Side-chain swaps in a nanobody against a bacterial ATP synthase subunit

The target is a bacterial ATP synthase F1 complex delta/epsilon subunit N-terminal domain-containing protein.

Target sequence: MRVSVISAERSVFDGEAESVVAPAYDGLVGILPRHAPFMTLLGEGIVRIRKSGTGEVTTRLEVKGGFLQVASNVVRIVARSARPADA

Starting nanobody, numbered sequentially along the chain: EVQLVESGGGLVQAGGSLRLSCAASGFTYDLYIVGWYRQAPGKQRVVVASIDSFGTTRYSNSVKGRFTISRDNAKNTVYLQMNSLKPEDTAVYYCAKHVLRRRGDSLRFKDYWGQGTQVTVSS

Predicted starting complex, target first:
Amino acid sequence: MRVSVISAERSVFDGEAESVVAPAYDGLVGILPRHAPFMTLLGEGIVRIRKSGTGEVTTRLEVKGGFLQVASNVVRIVARSARPADA
Amino acid sequence: EVQLVESGGGLVQAGGSLRLSCAASGFTYDLYIVGWYRQAPGKQRVVVASIDSFGTTRYSNSVKGRFTISRDNAKNTVYLQMNSLKPEDTAVYYCAKHVLRRRGDSLRFKDYWGQGTQVTVSS
Repeated sequence: MRVSVISAERSVFDGEAESVVAPAYDGLVGILPRHAPFMTLLGEGIVRIRKSGTGEVTTRLEVKGGFLQVASNVVRIVARSARPADA
Repeated sequence: EVQLVESGGGLVQAGGSLRLSCAASGFTYDLYIVGWYRQAPGKQRVVVASIDSFGTTRYSNSVKGRFTISRDNAKNTVYLQMNSLKPEDTAVYYCAKHVLRRRGDSLRFKDYWGQGTQVTVSS
């Protein structure tokens, strides 16, 4: 599953992942490969990206607002702000 | 290039119902979310319901089970059916359309807002 995170029109993350958990405005949303298409507005919280094949490597990004789209096995996050988060 | 006009607000007694409409005109985008937001006096504007271009609906916990968002594509209009209204639902309600467009190597996020409609729920 390809994951792209953009903030301020700059790429913050782009890579393959086995899962993504994101803070939608109505709660956490989990995305696995081949998820059905959907879109949501983001609230504030931590985007957690788990890379394929390792299980222990997690990229964590603090986001405040934005937009999440899932289509064609690609997760696209356009955050109004995003930065690396502490473990 | 997109205009949104809300209607259907007004005064209603607690327990009552209202249906808000958000009529859109102008350019049509393939990938978008329409959200209903509300802003109570002295508070921040918050999203309470959304429907995306795929038809998926989402609701905040404060309105889940009471409000229903729907879309009529023939009329280019999004509705918010508000049932079992409470005084704490009193706010100015805004519809917004959030679009995602690719521009070169980046994605652009563009927002369009209506002017808002007042909803007042009396006890």

All structures and binding outcomes here are predictions from modeled complexes, not measurements.

Trial 1 makes the swap Ser106→Thr in the binder's CDR3, where serine has no lasting contact with the target. Predicted affinity shows no real departure from the running best, the starting design. Threonine only grazes target Ile6 and Glu9, probably too lightly to matter, and Ser106 stays.

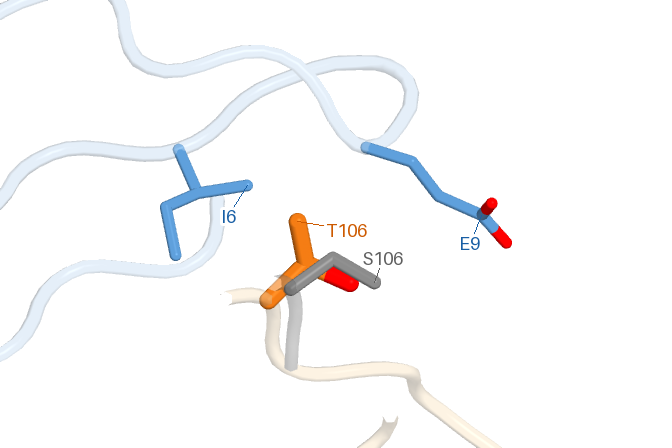
Ser106→Thr, with the old side chain in gray, the new one in orange, and target Ile6 and Glu9 in blue. Only one of the repeated predictions is pictured each time, with dashes for its possible hydrogen bonds; the discussion ignores those that don't recur across predictions.

Trial 2 is Arg58→Tyr in CDR2. Arginine lies against target Tyr25, Asp26 and Thr40, with a backbone hydrogen bond to Tyr25 and a salt bridge to Asp26. The swap leaves the binder's predicted hold far looser than that of the running best. The variant cannot be placed reliably, so loss of the charge pair is only a plausible cause. Arg58 stays.

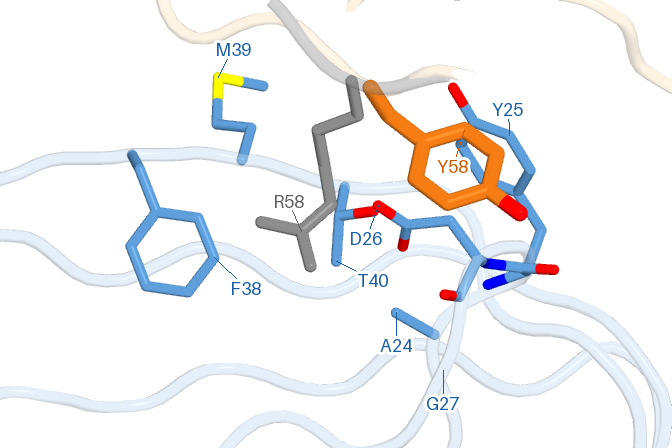
Arg58→Tyr, overlaid on the earlier pose, with target Tyr25, Asp26 and Thr40.

Trial 3, Leu100→Ile, changes a CDR3 residue resting on target Phe67. The variant is predicted to bind about as well as the running best. Isoleucine keeps that contact and also reaches target Gln69, suggesting that either aliphatic shape serves. Leu100 is retained.

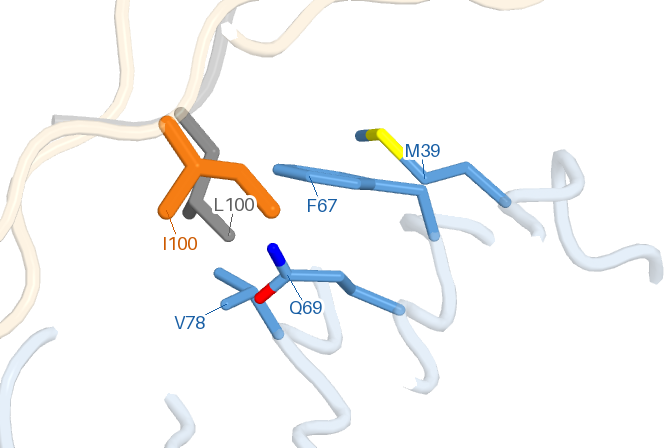
Leu100→Ile beside target Phe67, Gln69 and Val78.

Trial 4 is Phe54→His in CDR2, where the ring covers target Pro37, Phe38 and Met39. Given this swap, binding is expected to be essentially unaltered. Histidine keeps Pro37 and Phe38 but loses Met39, so a smaller, more polar ring seems adequate. The swap is not kept.

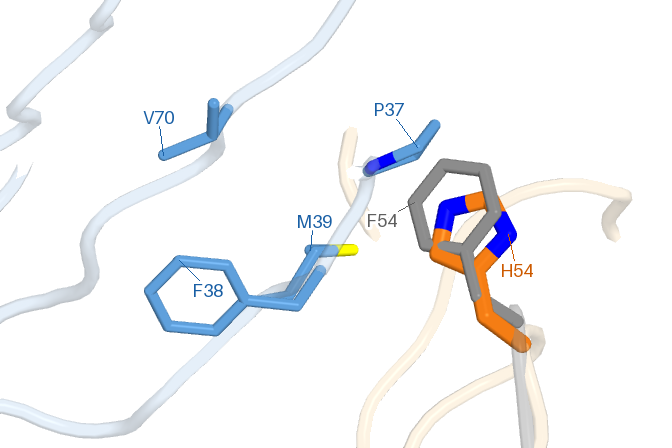
Phe54→His beside target Pro37, Phe38 and Met39.

Trial 5 is Ile33→Tyr in CDR1. Isoleucine nestles among target Met39, Thr40, Leu41 and Phe67. The swap is predicted to weaken binding greatly. No dependable pose emerges, but a large ring with a hydroxyl probably fits poorly on this mostly hydrophobic patch. Ile33 stays.

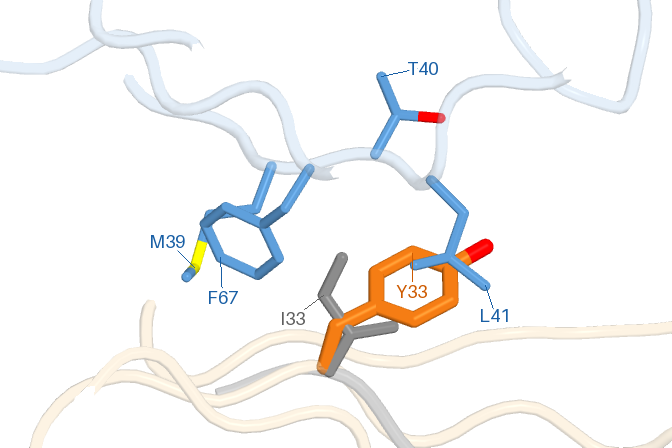
Ile33→Tyr with target Met39, Thr40, Leu41 and Phe67.

Trial 6, Tyr32→Met, replaces a CDR1 residue that only brushes target Met39. Computed affinity is about level with the running best. Methionine skims target Met39 and Phe67, while binder Phe109 gains contact with target Gly66 and binder Leu107 loses target Arg76. The position appears peripheral, and Tyr32 stays.

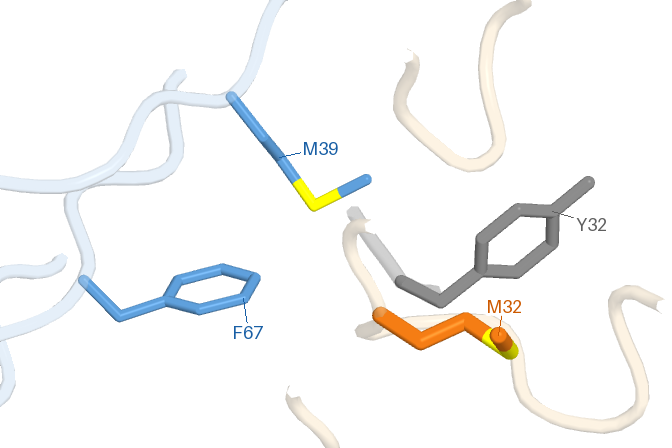
Tyr32→Met near target Met39 and Phe67.

Trial 7 is Asp52→Trp in CDR2. Aspartate sits against target Met39 and hydrogen-bonds to its backbone. The swap leaves the modeled hold much looser. With no trustworthy pose the reason is uncertain, but tryptophan is far bulkier and cannot accept a hydrogen bond as a carboxylate does. Asp52 is retained.

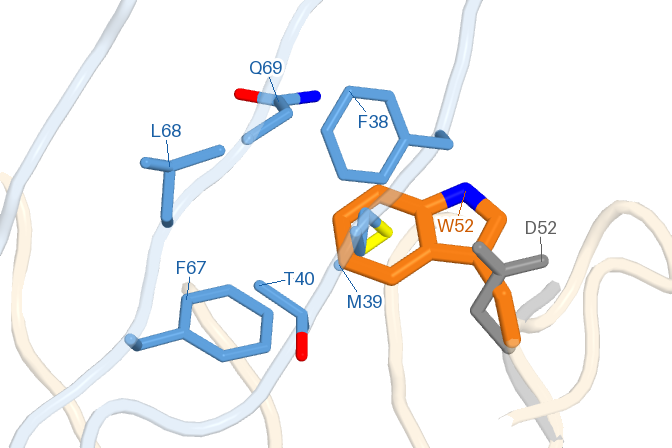
Asp52→Trp, overlaid on the earlier pose, with target Phe38, Met39 and Thr40.

Trial 8, Tyr32→Arg, returns to the binder tyrosine that brushes target Met39. This variant is expected to bind about as well as the running best. Arginine touches Met39 just as lightly, and binder Phe109 again picks up target Gly66. Even a charge seems tolerated at this edge of the interface. Tyr32 stays.

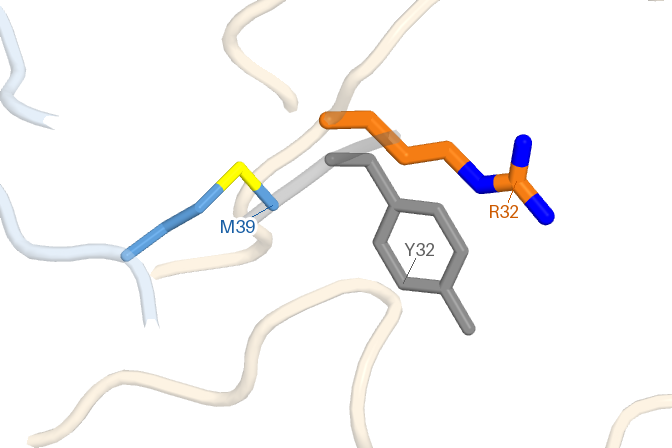
Tyr32→Arg near target Met39.

Trial 9 is Tyr59→Phe in CDR2, where tyrosine makes glancing contact with target Tyr25 and Asp26. Given this swap, predicted binding is little altered. Phenylalanine shows a backbone hydrogen bond to Tyr25, which needs no particular side chain, and the hydroxyl appears dispensable. Tyr59 stays.

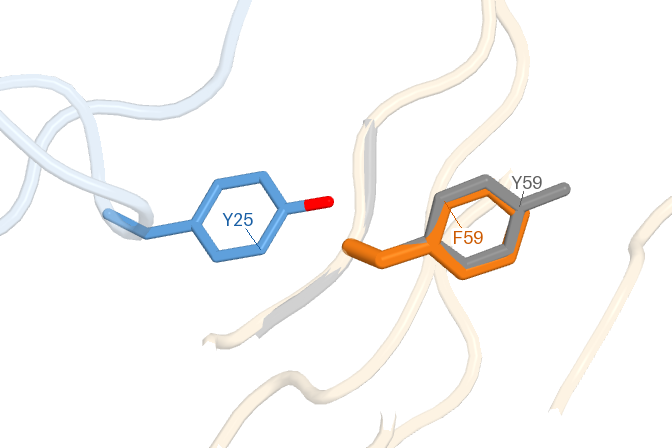
Tyr59→Phe near target Tyr25.

Trial 10, Phe54→Tyr, adds a hydroxyl to the binder ring lying over target Pro37, Phe38 and Met39. The swap is predicted to strengthen binding. Tyrosine preserves that packing, including the Met39 contact that histidine loses, and adds a hydrogen bond to target Gln69, the likely source of the gain. Tyr54 enters the running best.

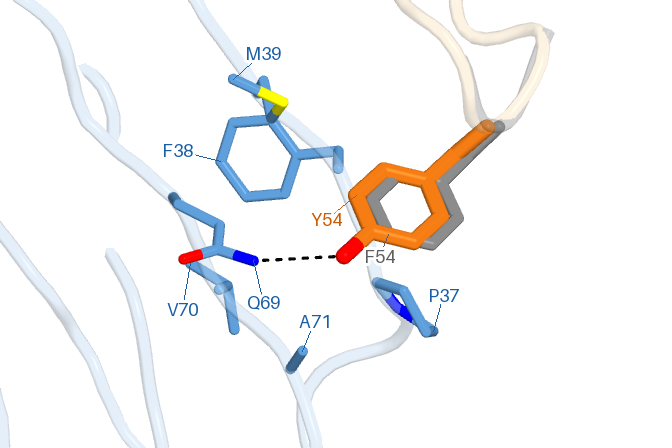
Phe54→Tyr with target Pro37, Phe38, Met39 and Gln69.

Trial 11 is Ser50→Glu in CDR2. Serine fits against target Tyr25 and hydrogen-bonds to it through both backbone and side chain. Predicted affinity shows a steep decline from the running best. The variant has no reliable placement, though a longer, charged side chain plausibly lacks room beside the target's ring. Ser50 stays.

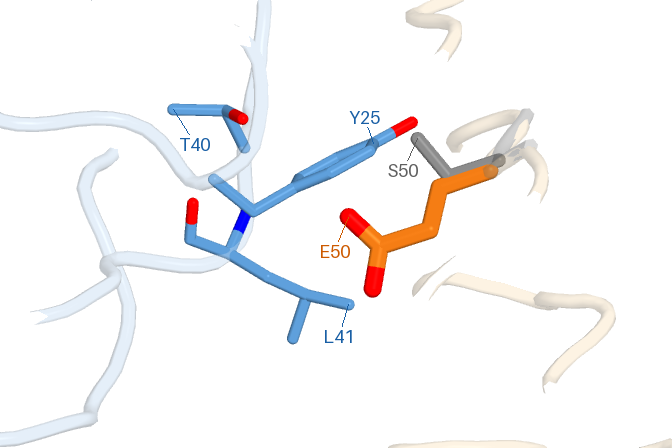
Ser50→Glu, overlaid on the earlier pose, with target Tyr25, Thr40 and Leu41.

Trial 12 is Phe109→Leu in CDR3, where the ring contacts target Gly66, Phe67, Val78, Ala79 and Arg80. The swap leaves the predicted hold far tighter, and Leu109 joins Tyr54 in the running best. Leucine keeps those contacts except Ala79. Binder Arg58 now meets target Phe38, binder Leu100 meets target Val78, and binder His98 hydrogen-bonds to target Arg80. Target Met39, however, loses its packing with binder Leu31 and its backbone hydrogen bond with binder Asp52. The smaller side chain may let CDR3 settle better, although this mixed exchange does not fully explain so large a gain.

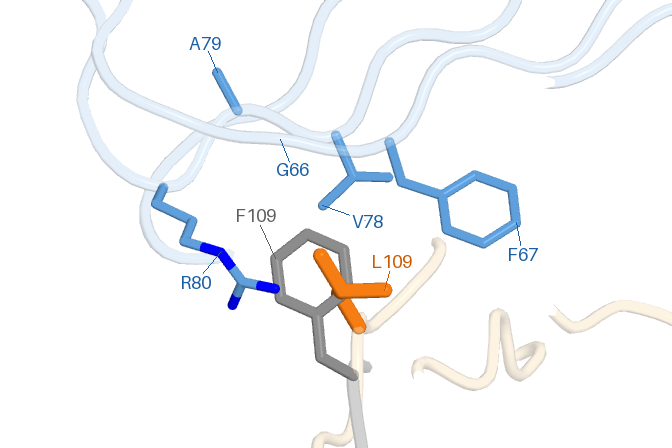
Phe109→Leu with target Gly66, Phe67, Val78, Ala79 and Arg80.

Trial 13, Ile33→Trp, revisits the binder isoleucine among target Met39, Thr40, Leu41 and Phe67. The variant is predicted to bind much less avidly than the running best. Tryptophan reaches target Tyr25 and leaves Thr40, and binder Leu31 regains Met39. Binder Ser50 and Arg58 lose their backbone hydrogen bonds to Tyr25, and Ser50 its packing there, suggesting that the indole disturbs CDR2's seating. Ile33 stays.

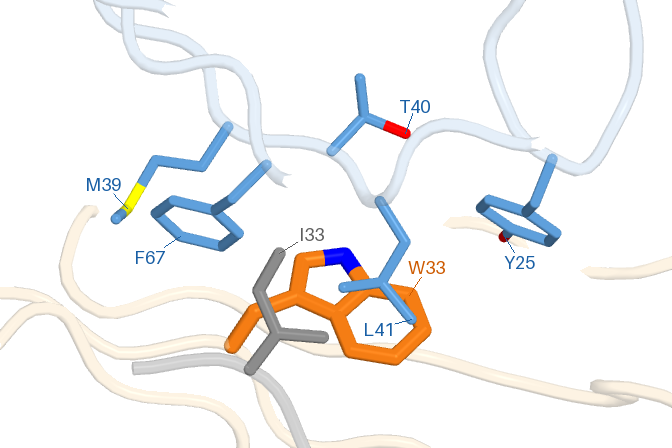
Ile33→Trp with target Tyr25, Met39, Leu41 and Phe67.

Trial 14 is Ile33→Phe, on that same patch of the target. Given this swap, binding is expected to be greatly diminished. Phenylalanine keeps isoleucine's partners and adds target Tyr25, but binder Arg58 comes off target Thr40 and binder His98 loses its hydrogen bond to target Arg80. Since every aromatic tried here fares badly, bulk or shape is a likelier cause than polarity. Ile33 is retained.

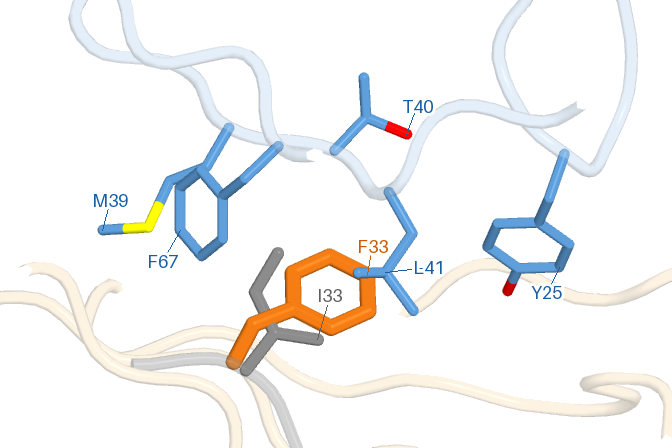
Ile33→Phe with target Tyr25, Met39, Thr40, Leu41 and Phe67.

Trial 15, Tyr59→Trp, enlarges the binder residue that skims target Tyr25 and Asp26. The swap is predicted to leave binding about unchanged. Tryptophan touches them just as faintly, and binder Leu109 loses target Val78 at no evident cost. This side chain seems to contribute little, and Tyr59 stays.

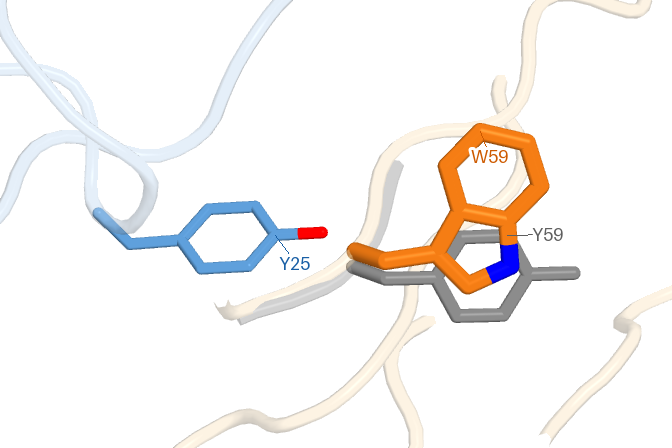
Tyr59→Trp near target Tyr25.

Trial 16 is Leu31→Asn in CDR1, where leucine now only grazes target Met39. Predicted affinity improves over the running best, and Asn31 is carried forward. Asparagine settles against Met39 and hydrogen-bonds to target Gln69, while binder Asp52 recovers its bond to the Met39 backbone. A short amide probably suits this spot because it can both pack and pair with a polar neighbor.

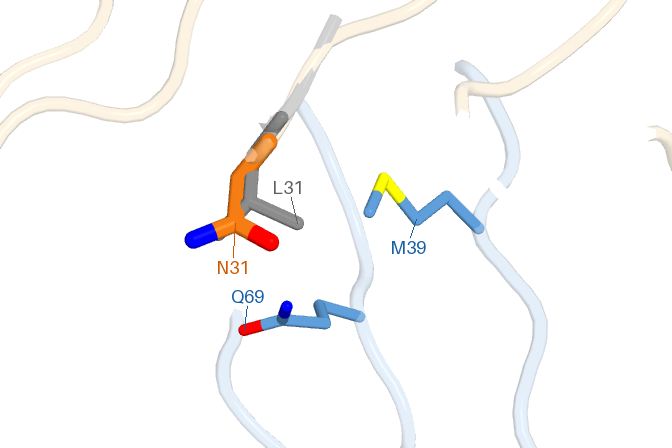
Leu31→Asn with target Met39 and Gln69.

The best design overall carries Leu31→Asn + Phe54→Tyr + Phe109→Leu. It is predicted to bind far better than the starting design, and its interface is modeled with confidence.

Final sequence: EVQLVESGGGLVQAGGSLRLSCAASGFTYDNYIVGWYRQAPGKQRVVVASIDSYGTTRYSNSVKGRFTISRDNAKNTVYLQMNSLKPEDTAVYYCAKHVLRRRGDSLRLKDYWGQGTQVTVSS

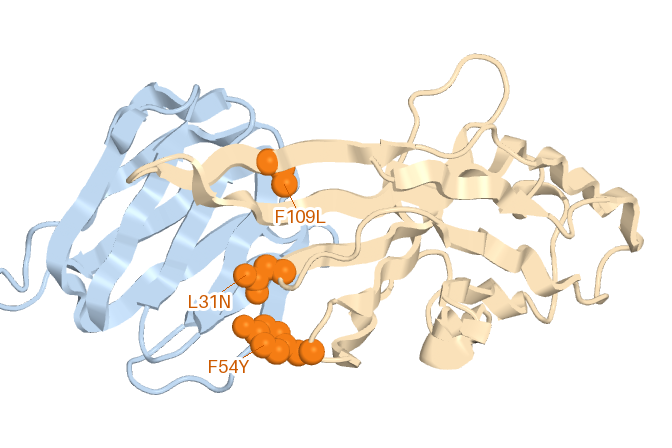
The final complex, with the target in pale blue, the binder in pale orange, and binder Asn31, Tyr54 and Leu109 as orange spheres.

The predictions favor a binder that covers the target's hydrophobic strand surface, around Met39, Leu41 and Phe67, with aliphatic side chains. On the binder, that means isoleucine at 33, leucine rather than phenylalanine at 109, and leucine or isoleucine at 100. They also favor keeping CDR2's polar contacts: small Ser50 against target Tyr25, Asp52 at the backbone of target Met39, and positively charged Arg58 opposite target Asp26.

Near target Gln69, the predictions favor side chains that can both pack and hydrogen-bond, namely binder Asn31 and Tyr54, although only Asn31 holds that bond in the final model. That model also has salt bridges from binder Arg108 to target Glu9 and from binder Asp111 to target Arg80, which no trial tests. The swaps tried at binder positions 32, 59 and 106 make little predicted difference. The ones to avoid are aromatics at 33 and the larger or differently charged replacements Glu50, Trp52 and Tyr58.